The target is large ribosomal subunit protein bL21 from Chloroflexus aggregans.

Target sequence: MYAIIRDRGMQYRVEPGQVLTIDLLKAEPGSQIELGEVLLVGNGEQVKIGSPLVEGAVVRAEVLGEKKGEKIVVFRYRNKTRYRRRTGHRQRYTQIRISEIVA

Starting binder, a nanobody numbered sequentially along its chain: QVQLVESGGGLVQAGGSLRLSCAASGSISDVILMGWYRQAPGKQRELVATILDNGDTNYADSVKGRFTISRDNAKNTVYLQMNSLKPEDTAVYYCRHLYQEGSRGYDYWGQGTQVTVSS

Co-folded model of the target and the binder:
């Protein structure tokens, strides 16, 4: 069984037991969360397609912890001066494990 | 198959210290998380401390400042140093390893080790 979910503008194909990295959530490590925007549920050859969401479907996941993305360098230039400012930035994410798909 | 063996539990007086160890045997894929969880009688199992593959740690509020999780990747072993123990820390402590193969995580749990803190 799998689902296509949408979470804050991003789509994910998920299966029970899968580990994902998603945009940062305010949720404690070890807690359970529900991802309620389920667009599609597949079970063998049977497919439920949402309009736009599959009614009554949810995906449950365990929050594993926060994960930072790769460090990026942010350049800033001002008023054609030779002055540059480099800022290191790492986008923050939440790592989760899919526990079940309820459909 | 991975088998986890906890050690280091026992009886200790309040204010004392214990160090738990959990070694994995068998073939091991990439580690996502190692951790310690506990279950007191009549309560649900709760997170105590976790350590991710990048070294980030997380602790339950009730143990912050008293417990320290660490890992030895060469030995596939996770440790929990427990200081300033309180009677409320009395529980069965379970080791957890979460390994990744492809996109799937595989959970392994130890049998548990009893920690008893007398008042």
């Amino acid at each position: 069984m799998y689902a296509i979910i949408r979470d804050r503008g991003m789509q994910y194909r998920v299966e029970p037991g899968q580990v994902l990295t998603i945009d940062l959530l305010k949720a404690e490590p070890g807690s359970q969360i529900e991802l309620g925007e389920v667009l599609l549920v597949g079970n063998g050859e049977q497919v439920k397609i949402g309009s736009p969401l599959v009614e009554g479907a949810v995906v449950r996941a365990e929050v594993l912890g926060e994960k930072k993305g790769e460090k990026i360098v942010v350049f800033r230039y001002r008023n054609k001066t030779r002055y540059r400012r480099r800022t290191g930035h790492r986008q923050r994410y939440t790592q989760i494990r899919i526990s079940e798909i309820v459909a | 198959q991975v088998q986890l063996v906890e050690s280091g539990g026992g009886l200790v007086q309040a204010g004392g210290s214990l160090r738990l160890s959990c070694a994995a045997s068998g073939s091991i894929s990439d580690v996502i998380l190692m951790g310690w969880y506990r279950q007191a009688p009549g309560k649900q199992r709760e997170l105590v401390a976790t350590i991710l593959d990048n070294g980030d740690t997380n602790y339950a509020d009730s143990v912050k400042g008293r417990f320290t999780i660490s890992r030895d990747n060469a030995k596939n072993t996770v440790y929990l140093q427990m200081n300033s123990l309180k009677p409320e820390d009395t529980a069965v402590y379970y080791c957890r390893h979460l390994y990744q193969e492809g996109s799937r995580g595989y959970d392994y749990w130890g049998q548990g080790t009893q920690v008893t803190v007398s008042s």

All structures here, and all verdicts on whether binding rises, falls or holds, are computed rather than measured.

Q: What is the expected affinity change for the binder mutant L52→T?

A: None to speak of, so the starting design remains the incumbent, the best so far. In CDR2, L52 only grazes target L64, G65, E66 and Q95, and threonine grazes just Q95. Binder L47 gains contact with target G30, while binder L33 and D107 lose packing against target L64 and R97, respectively.

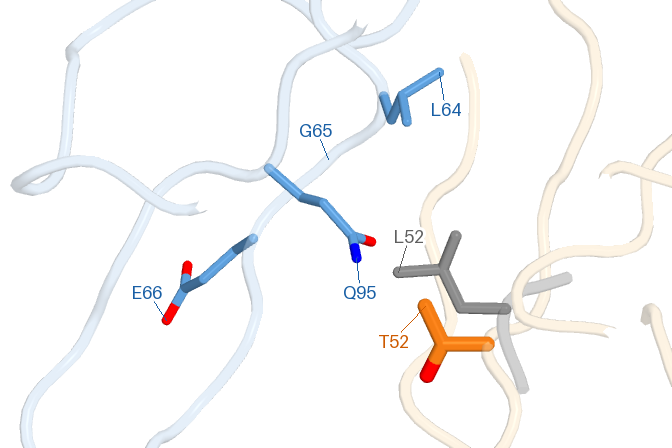
L52→T near target L64, G65, E66 and Q95, with the old side chain in gray, the new one in orange and target residues in blue. The close-ups each come from a single predicted structure, whose polar contacts are dashed; only those that persist from model to model count as bonds in the text.

Q: Is L98→F predicted to raise, lower or preserve binding?

A: To lower it greatly. In CDR3, L98 rests against target L64 and R97, and with phenylalanine the binder cannot be placed reliably. The ring is also hydrophobic, so its size or shape may be the problem.

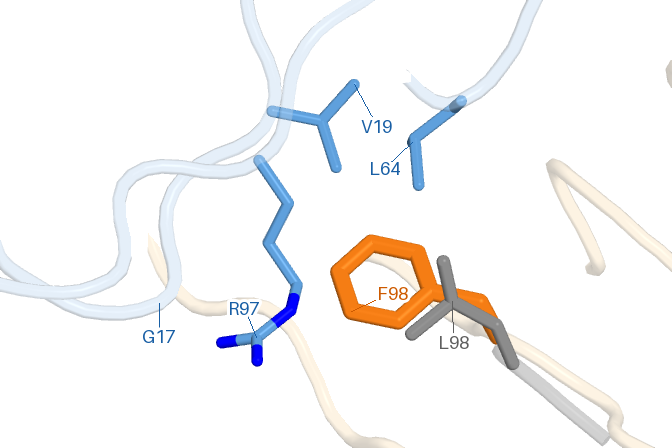
L98→F with target G17, V19, L64 and R97.

Q: A colleague thinks G105→R binds more poorly than the incumbent. Does the prediction agree?

A: No, predicted binding is comparable, and glycine stays. The backbone of G105 in CDR3 hydrogen-bonds to target G17 and R97, whereas arginine leans on target Q18. Binder S103 also loses its backbone bond to target V19. New contacts may compensate: binder T50 bonds to the backbone of target L64, and binder L47 and L52 meet target G30 and K67.

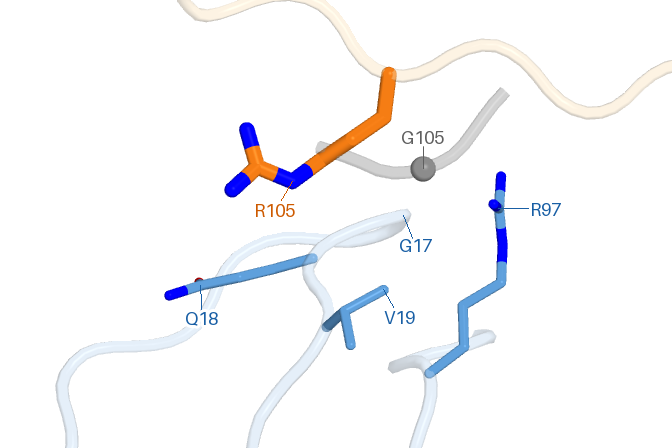
L-shaped

Q: Does L98→Q disrupt the modelled association with the target?

A: Yes, severely. No dependable complex emerges. Glutamine probably fails to replace leucine's nonpolar contact with target L64 and the stem of R97.

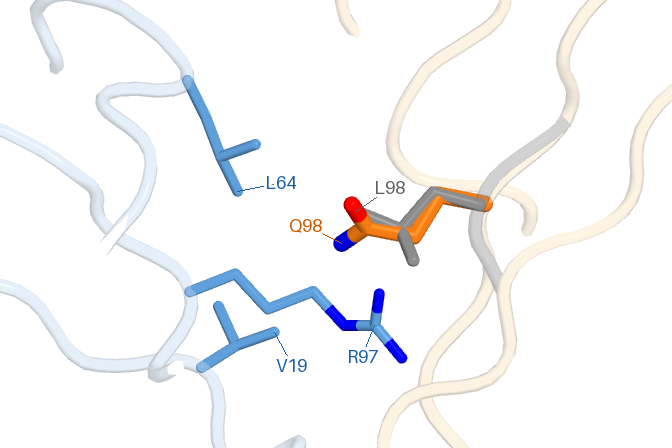
L98→Q, laid onto the earlier design's pose, with target V19, L64 and R97.

Q: True or false: D56→F is expected to outperform the incumbent.

A: True, and it becomes the incumbent. In CDR2, D56 only brushes target E66, another acid. Phenylalanine lies against target P29, G65 and E66, plausibly helping by covering surface without bringing a negative charge. Binder L52 now sits against target L64, and binder N54 hydrogen-bonds to the backbone of target E66, although binder D107 loses packing with target R97.

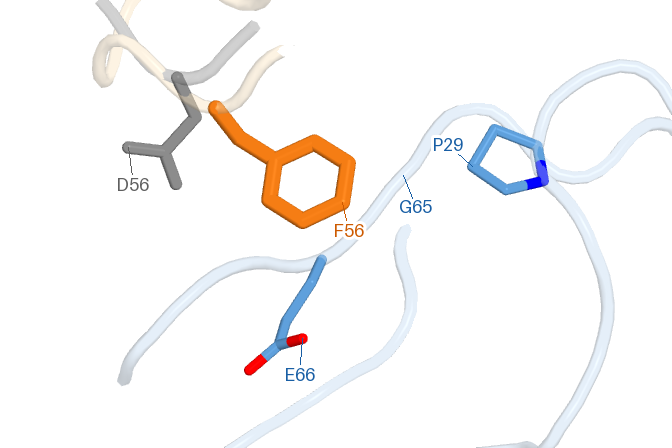
D56→F with target P29, G65 and E66.

Q: What affinity change is expected for D53→Y?

A: A large decrease. D53 in CDR2 forms a salt bridge with target K67, and the mutant has no trustworthy binding position. Losing the charge, adding bulk or both could be responsible.

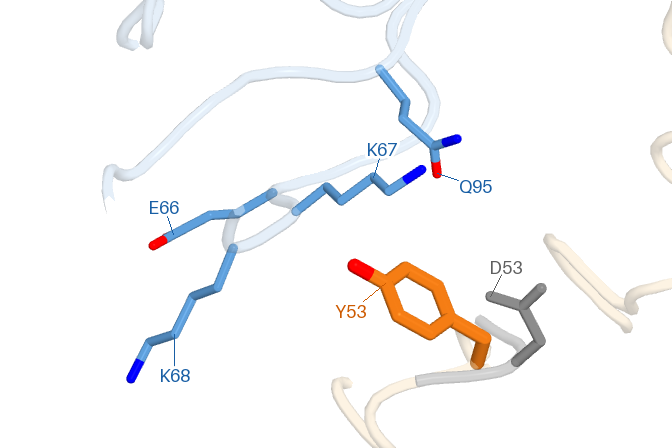
D53→Y with target E66, K67, K68 and Q95.

Q: Indicate whether N54→A raises, lowers or preserves predicted binding.

A: It lowers it. Alanine gives up this CDR2 residue's hydrogen bond to the backbone of target E66 and makes no lasting contact. Binder D53 also loses its salt bridge to target K67, and binder F56 leaves target P29 and G65, suggesting that asparagine helps seat the whole loop.

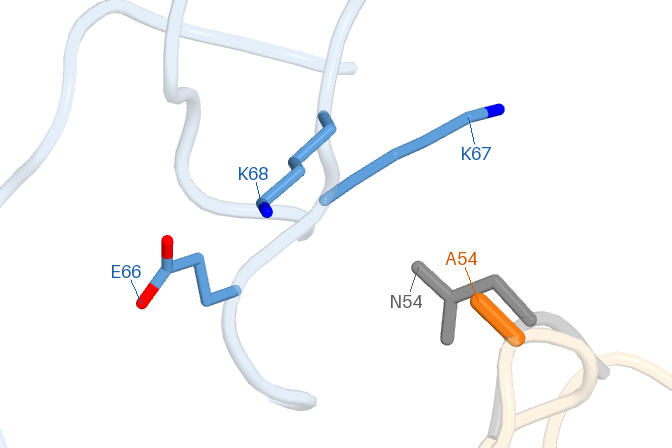
N54→A with target E66, K67 and K68.

Q: Is my colleague right to expect poorer binding from L98→D?

A: Yes, the prediction is far poorer. Leucine's contacts with target L64 and R97 give way to an uncertain arrangement. Aspartate could in principle pair with that arginine, but it is short and likely ill suited to the nonpolar leucine alongside.

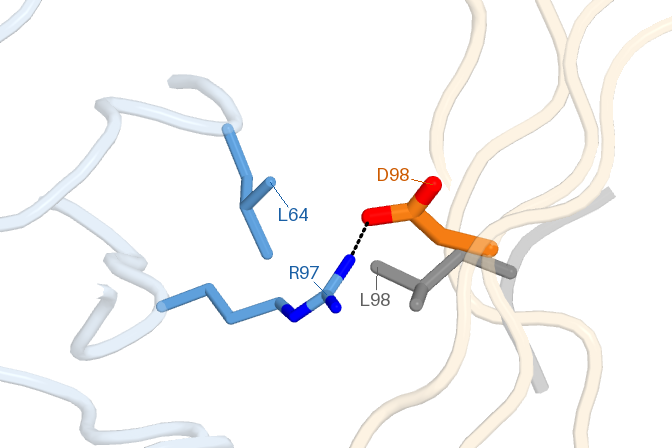
L98→D with target L64 and R97.

Q: Is D107→W predicted to disrupt association?

A: Yes, badly. D107 in CDR3 makes a salt bridge with target R97, and with tryptophan no convincing complex forms. The charge pair probably matters, though the large ring may also be hard to fit.

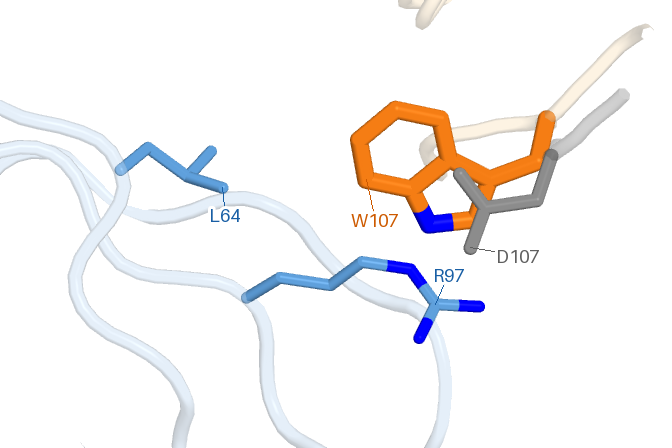
D107→W with target L64 and R97.

Q: True or false: L98→R would beat the incumbent in computed binding.

A: False, it falls far behind, with no reliable placement. Arginine would put a long, positive side chain where leucine meets target L64 and the likewise positive R97, presumably a poor match for both.

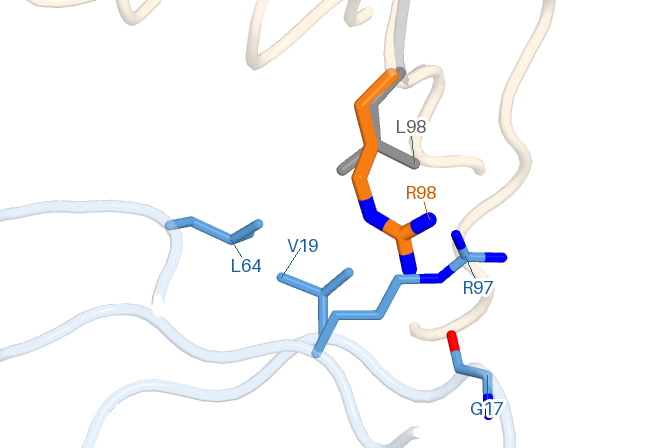
L98→R, laid onto the earlier design's pose, with target G17, V19, L64 and R97.

Q: What is the expected affinity change for L52→K?

A: A decrease. In the incumbent, L52 nestles against target L64 and G65. Lysine keeps G65 and hydrogen-bonds to target Q95, but gives up L64. Binder D53 loses its bridge to target K67, and binder F56 comes away from target P29 and G65. The new bond apparently cannot pay for these losses.

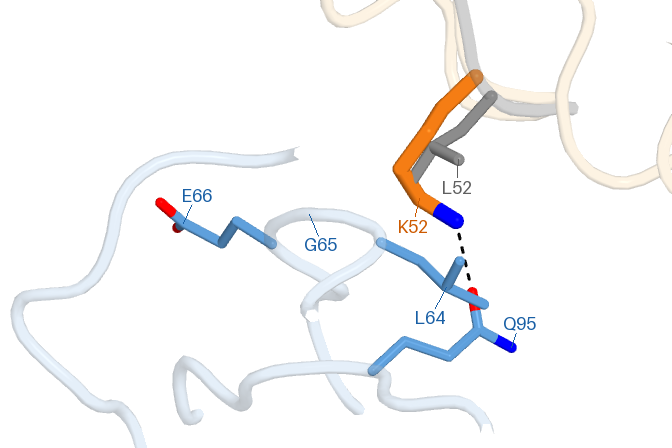
L52→K with target L64, G65, E66 and Q95.

Q: Does L33→M raise, lower or preserve modelled binding?

A: It lowers it sharply. L33 in CDR1 presses against target L64, and methionine leaves the binder's position in doubt. Both side chains are nonpolar, so the fit may depend on leucine's branched shape.

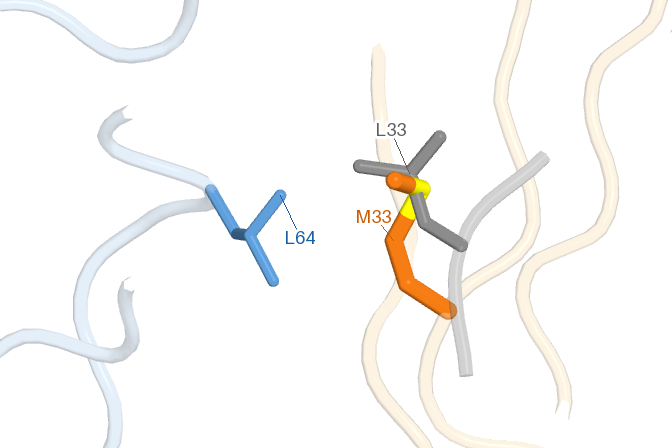
L33→M with target L64.

Q: My colleague expects R104→Y to bind more poorly than the incumbent. What is your opinion?

A: It is predicted to bind more strongly, and it takes over as incumbent. R104 in CDR3 hydrogen-bonds to the backbone of target P16. Tyrosine instead hydrogen-bonds to target E15 and lies across E15, G17 and Q18, while binder S103 gains a hydrogen bond to target Q18. A broad ring with a polar tip seems to suit this stretch.

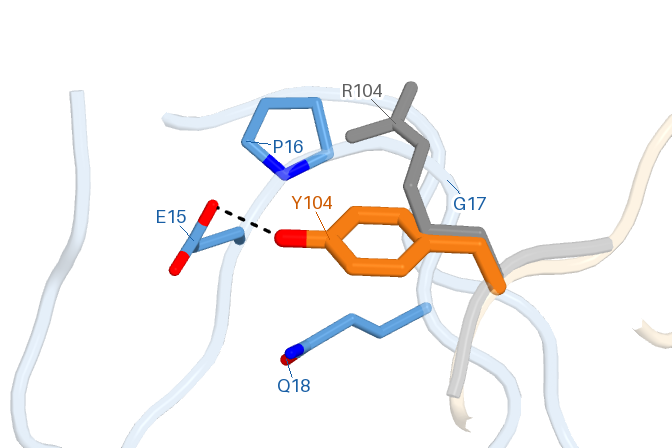
R104→Y with target E15, P16, G17 and Q18.

Q: Does L33→I disrupt the computed association?

A: Yes, severely. No credible complex remains to show a contact with target L64. Isoleucine matches leucine in size but branches nearer the backbone, so this result, like methionine's, suggests a need for a precise shape.

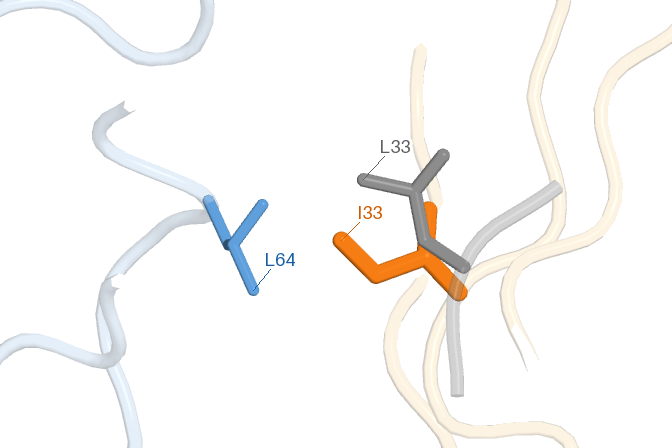
L33→I with target L64.

Q: True or false: L98→P is predicted to outperform the incumbent.

A: False, it underperforms by a wide margin and cannot be positioned with confidence. Proline probably cannot reach target L64 and R97 as leucine does, and it may distort the CDR3 backbone.

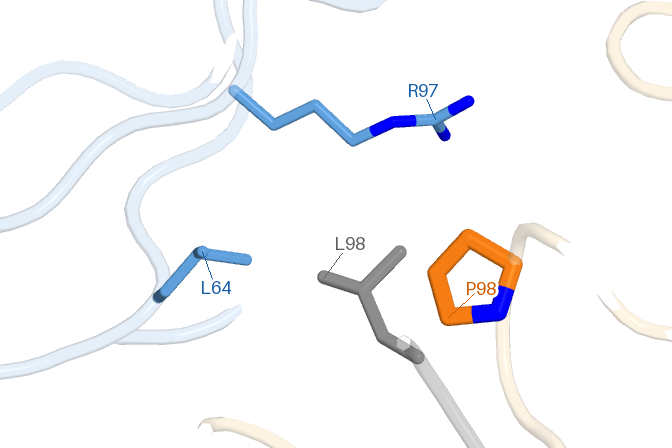
L98→P, laid onto the earlier design's pose, with target L64 and R97.

Q: What affinity change is expected for L98→D now that the binder carries Y104?

A: A large decrease again, with no dependable complex. The gain at position 104 does not appear to make up for losing leucine's contact with target L64 and R97.

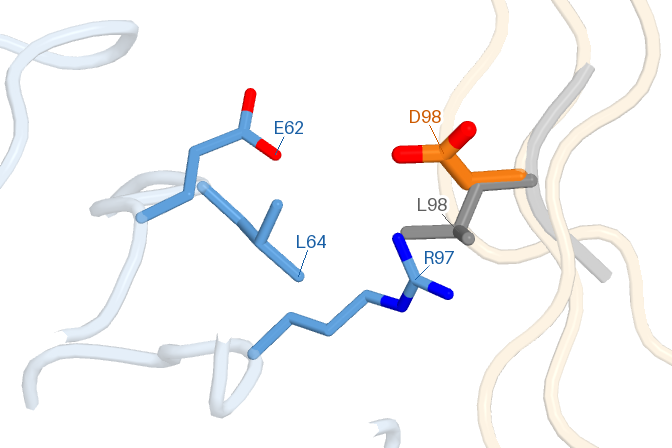
L98→D, laid onto the earlier design's pose, with target E62, L64 and R97.

Q: Indicate whether L52→G raises, lowers or preserves predicted binding.

A: It lowers it. Glycine has no side chain to meet target L64 and G65. Binder L33, N54 and F56 also lose their contacts with target L64, E66 and P29, respectively, though binder L47 picks up P29. Leucine seems to support its neighbours here. Threonine was tolerated, but that was before F56 arrived, when L52 made only glancing contact.

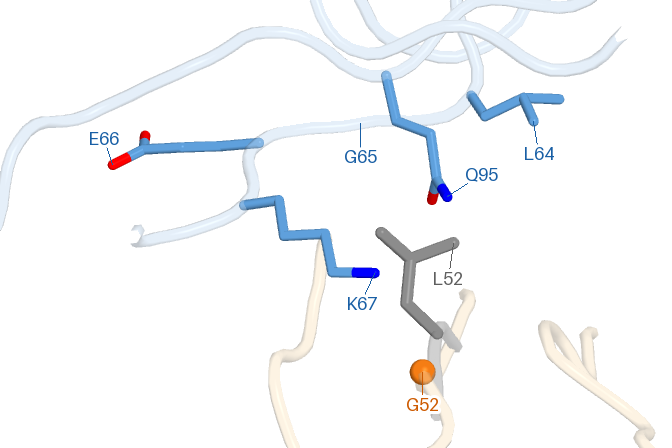
L52→G with target L64, G65, E66, K67 and Q95.

Q: Is it true, as my colleague thinks, that N58→G has poorer predicted binding?

A: No, it is predicted to bind more strongly and becomes the incumbent. N58 in CDR2 rests on target P29, which glycine hardly reaches, and binder F56 loses P29 too. The contacts do not explain the improvement.

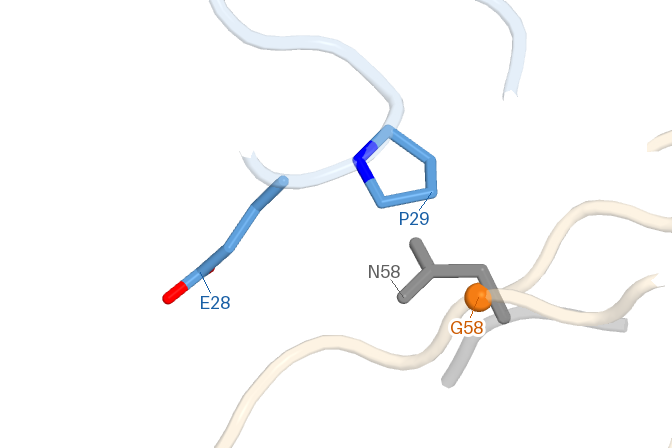
N58→G with target E28 and P29.

Q: Is Y106→N expected to disrupt association?

A: Yes, it weakens the modelled association, so tyrosine stays. Y106 in CDR3 only skims target R97, and asparagine makes no consistent contact. Binder Q100 also loses contact with target V19, so the ring may help hold the loop in shape.

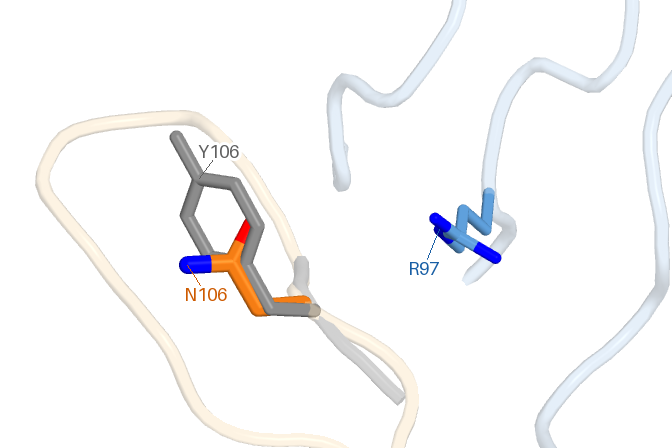
Y106→N with target R97.

The best design overall carries D56→F, R104→Y and N58→G. It is predicted to bind far better than the starting nanobody, with a confidently modelled interface.

Final sequence: QVQLVESGGGLVQAGGSLRLSCAASGSISDVILMGWYRQAPGKQRELVATILDNGFTGYADSVKGRFTISRDNAKNTVYLQMNSLKPEDTAVYYCRHLYQEGSYGYDYWGQGTQVTVSS

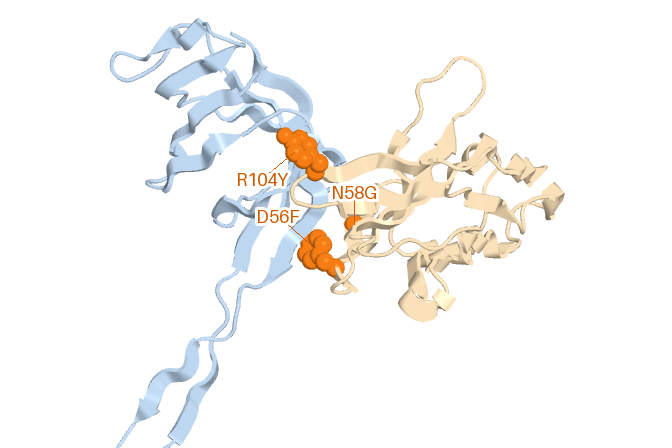
The whole final complex, with the target in pale blue, the binder in pale orange and side chains that differ from the start as orange spheres.

The predictions favor a closely fitted nonpolar centre around target L64, with leucines at binder positions 33, 98 and, once F56 is present, 52. Beside it they favor aspartate at 107 facing target R97. In CDR2 they favor keeping D53, which paired with target K67 in earlier designs although the final model lacks that bridge, and N54 for the backbone of target E66. Aromatic rings suit binder position 56, over target G65 and E66, and position 104, where tyrosine also bonds to target E15. Glycine at 58 and tyrosine at 106 are preferred despite little direct contact.

The final model also pairs binder R96 with target E62, sets binder I32 and Q100 against target V19, and joins the backbones of binder S103 and G105 to target V19 and G17. Of these binder positions only 105 was varied, and it tolerated arginine.

The predictions argue most strongly against replacing binder L33 or L98, even with other hydrophobic residues, and against exchanging D53 or D107 for bulky aromatics. They also disfavor lysine or glycine at 52, alanine at 54 and asparagine at 106.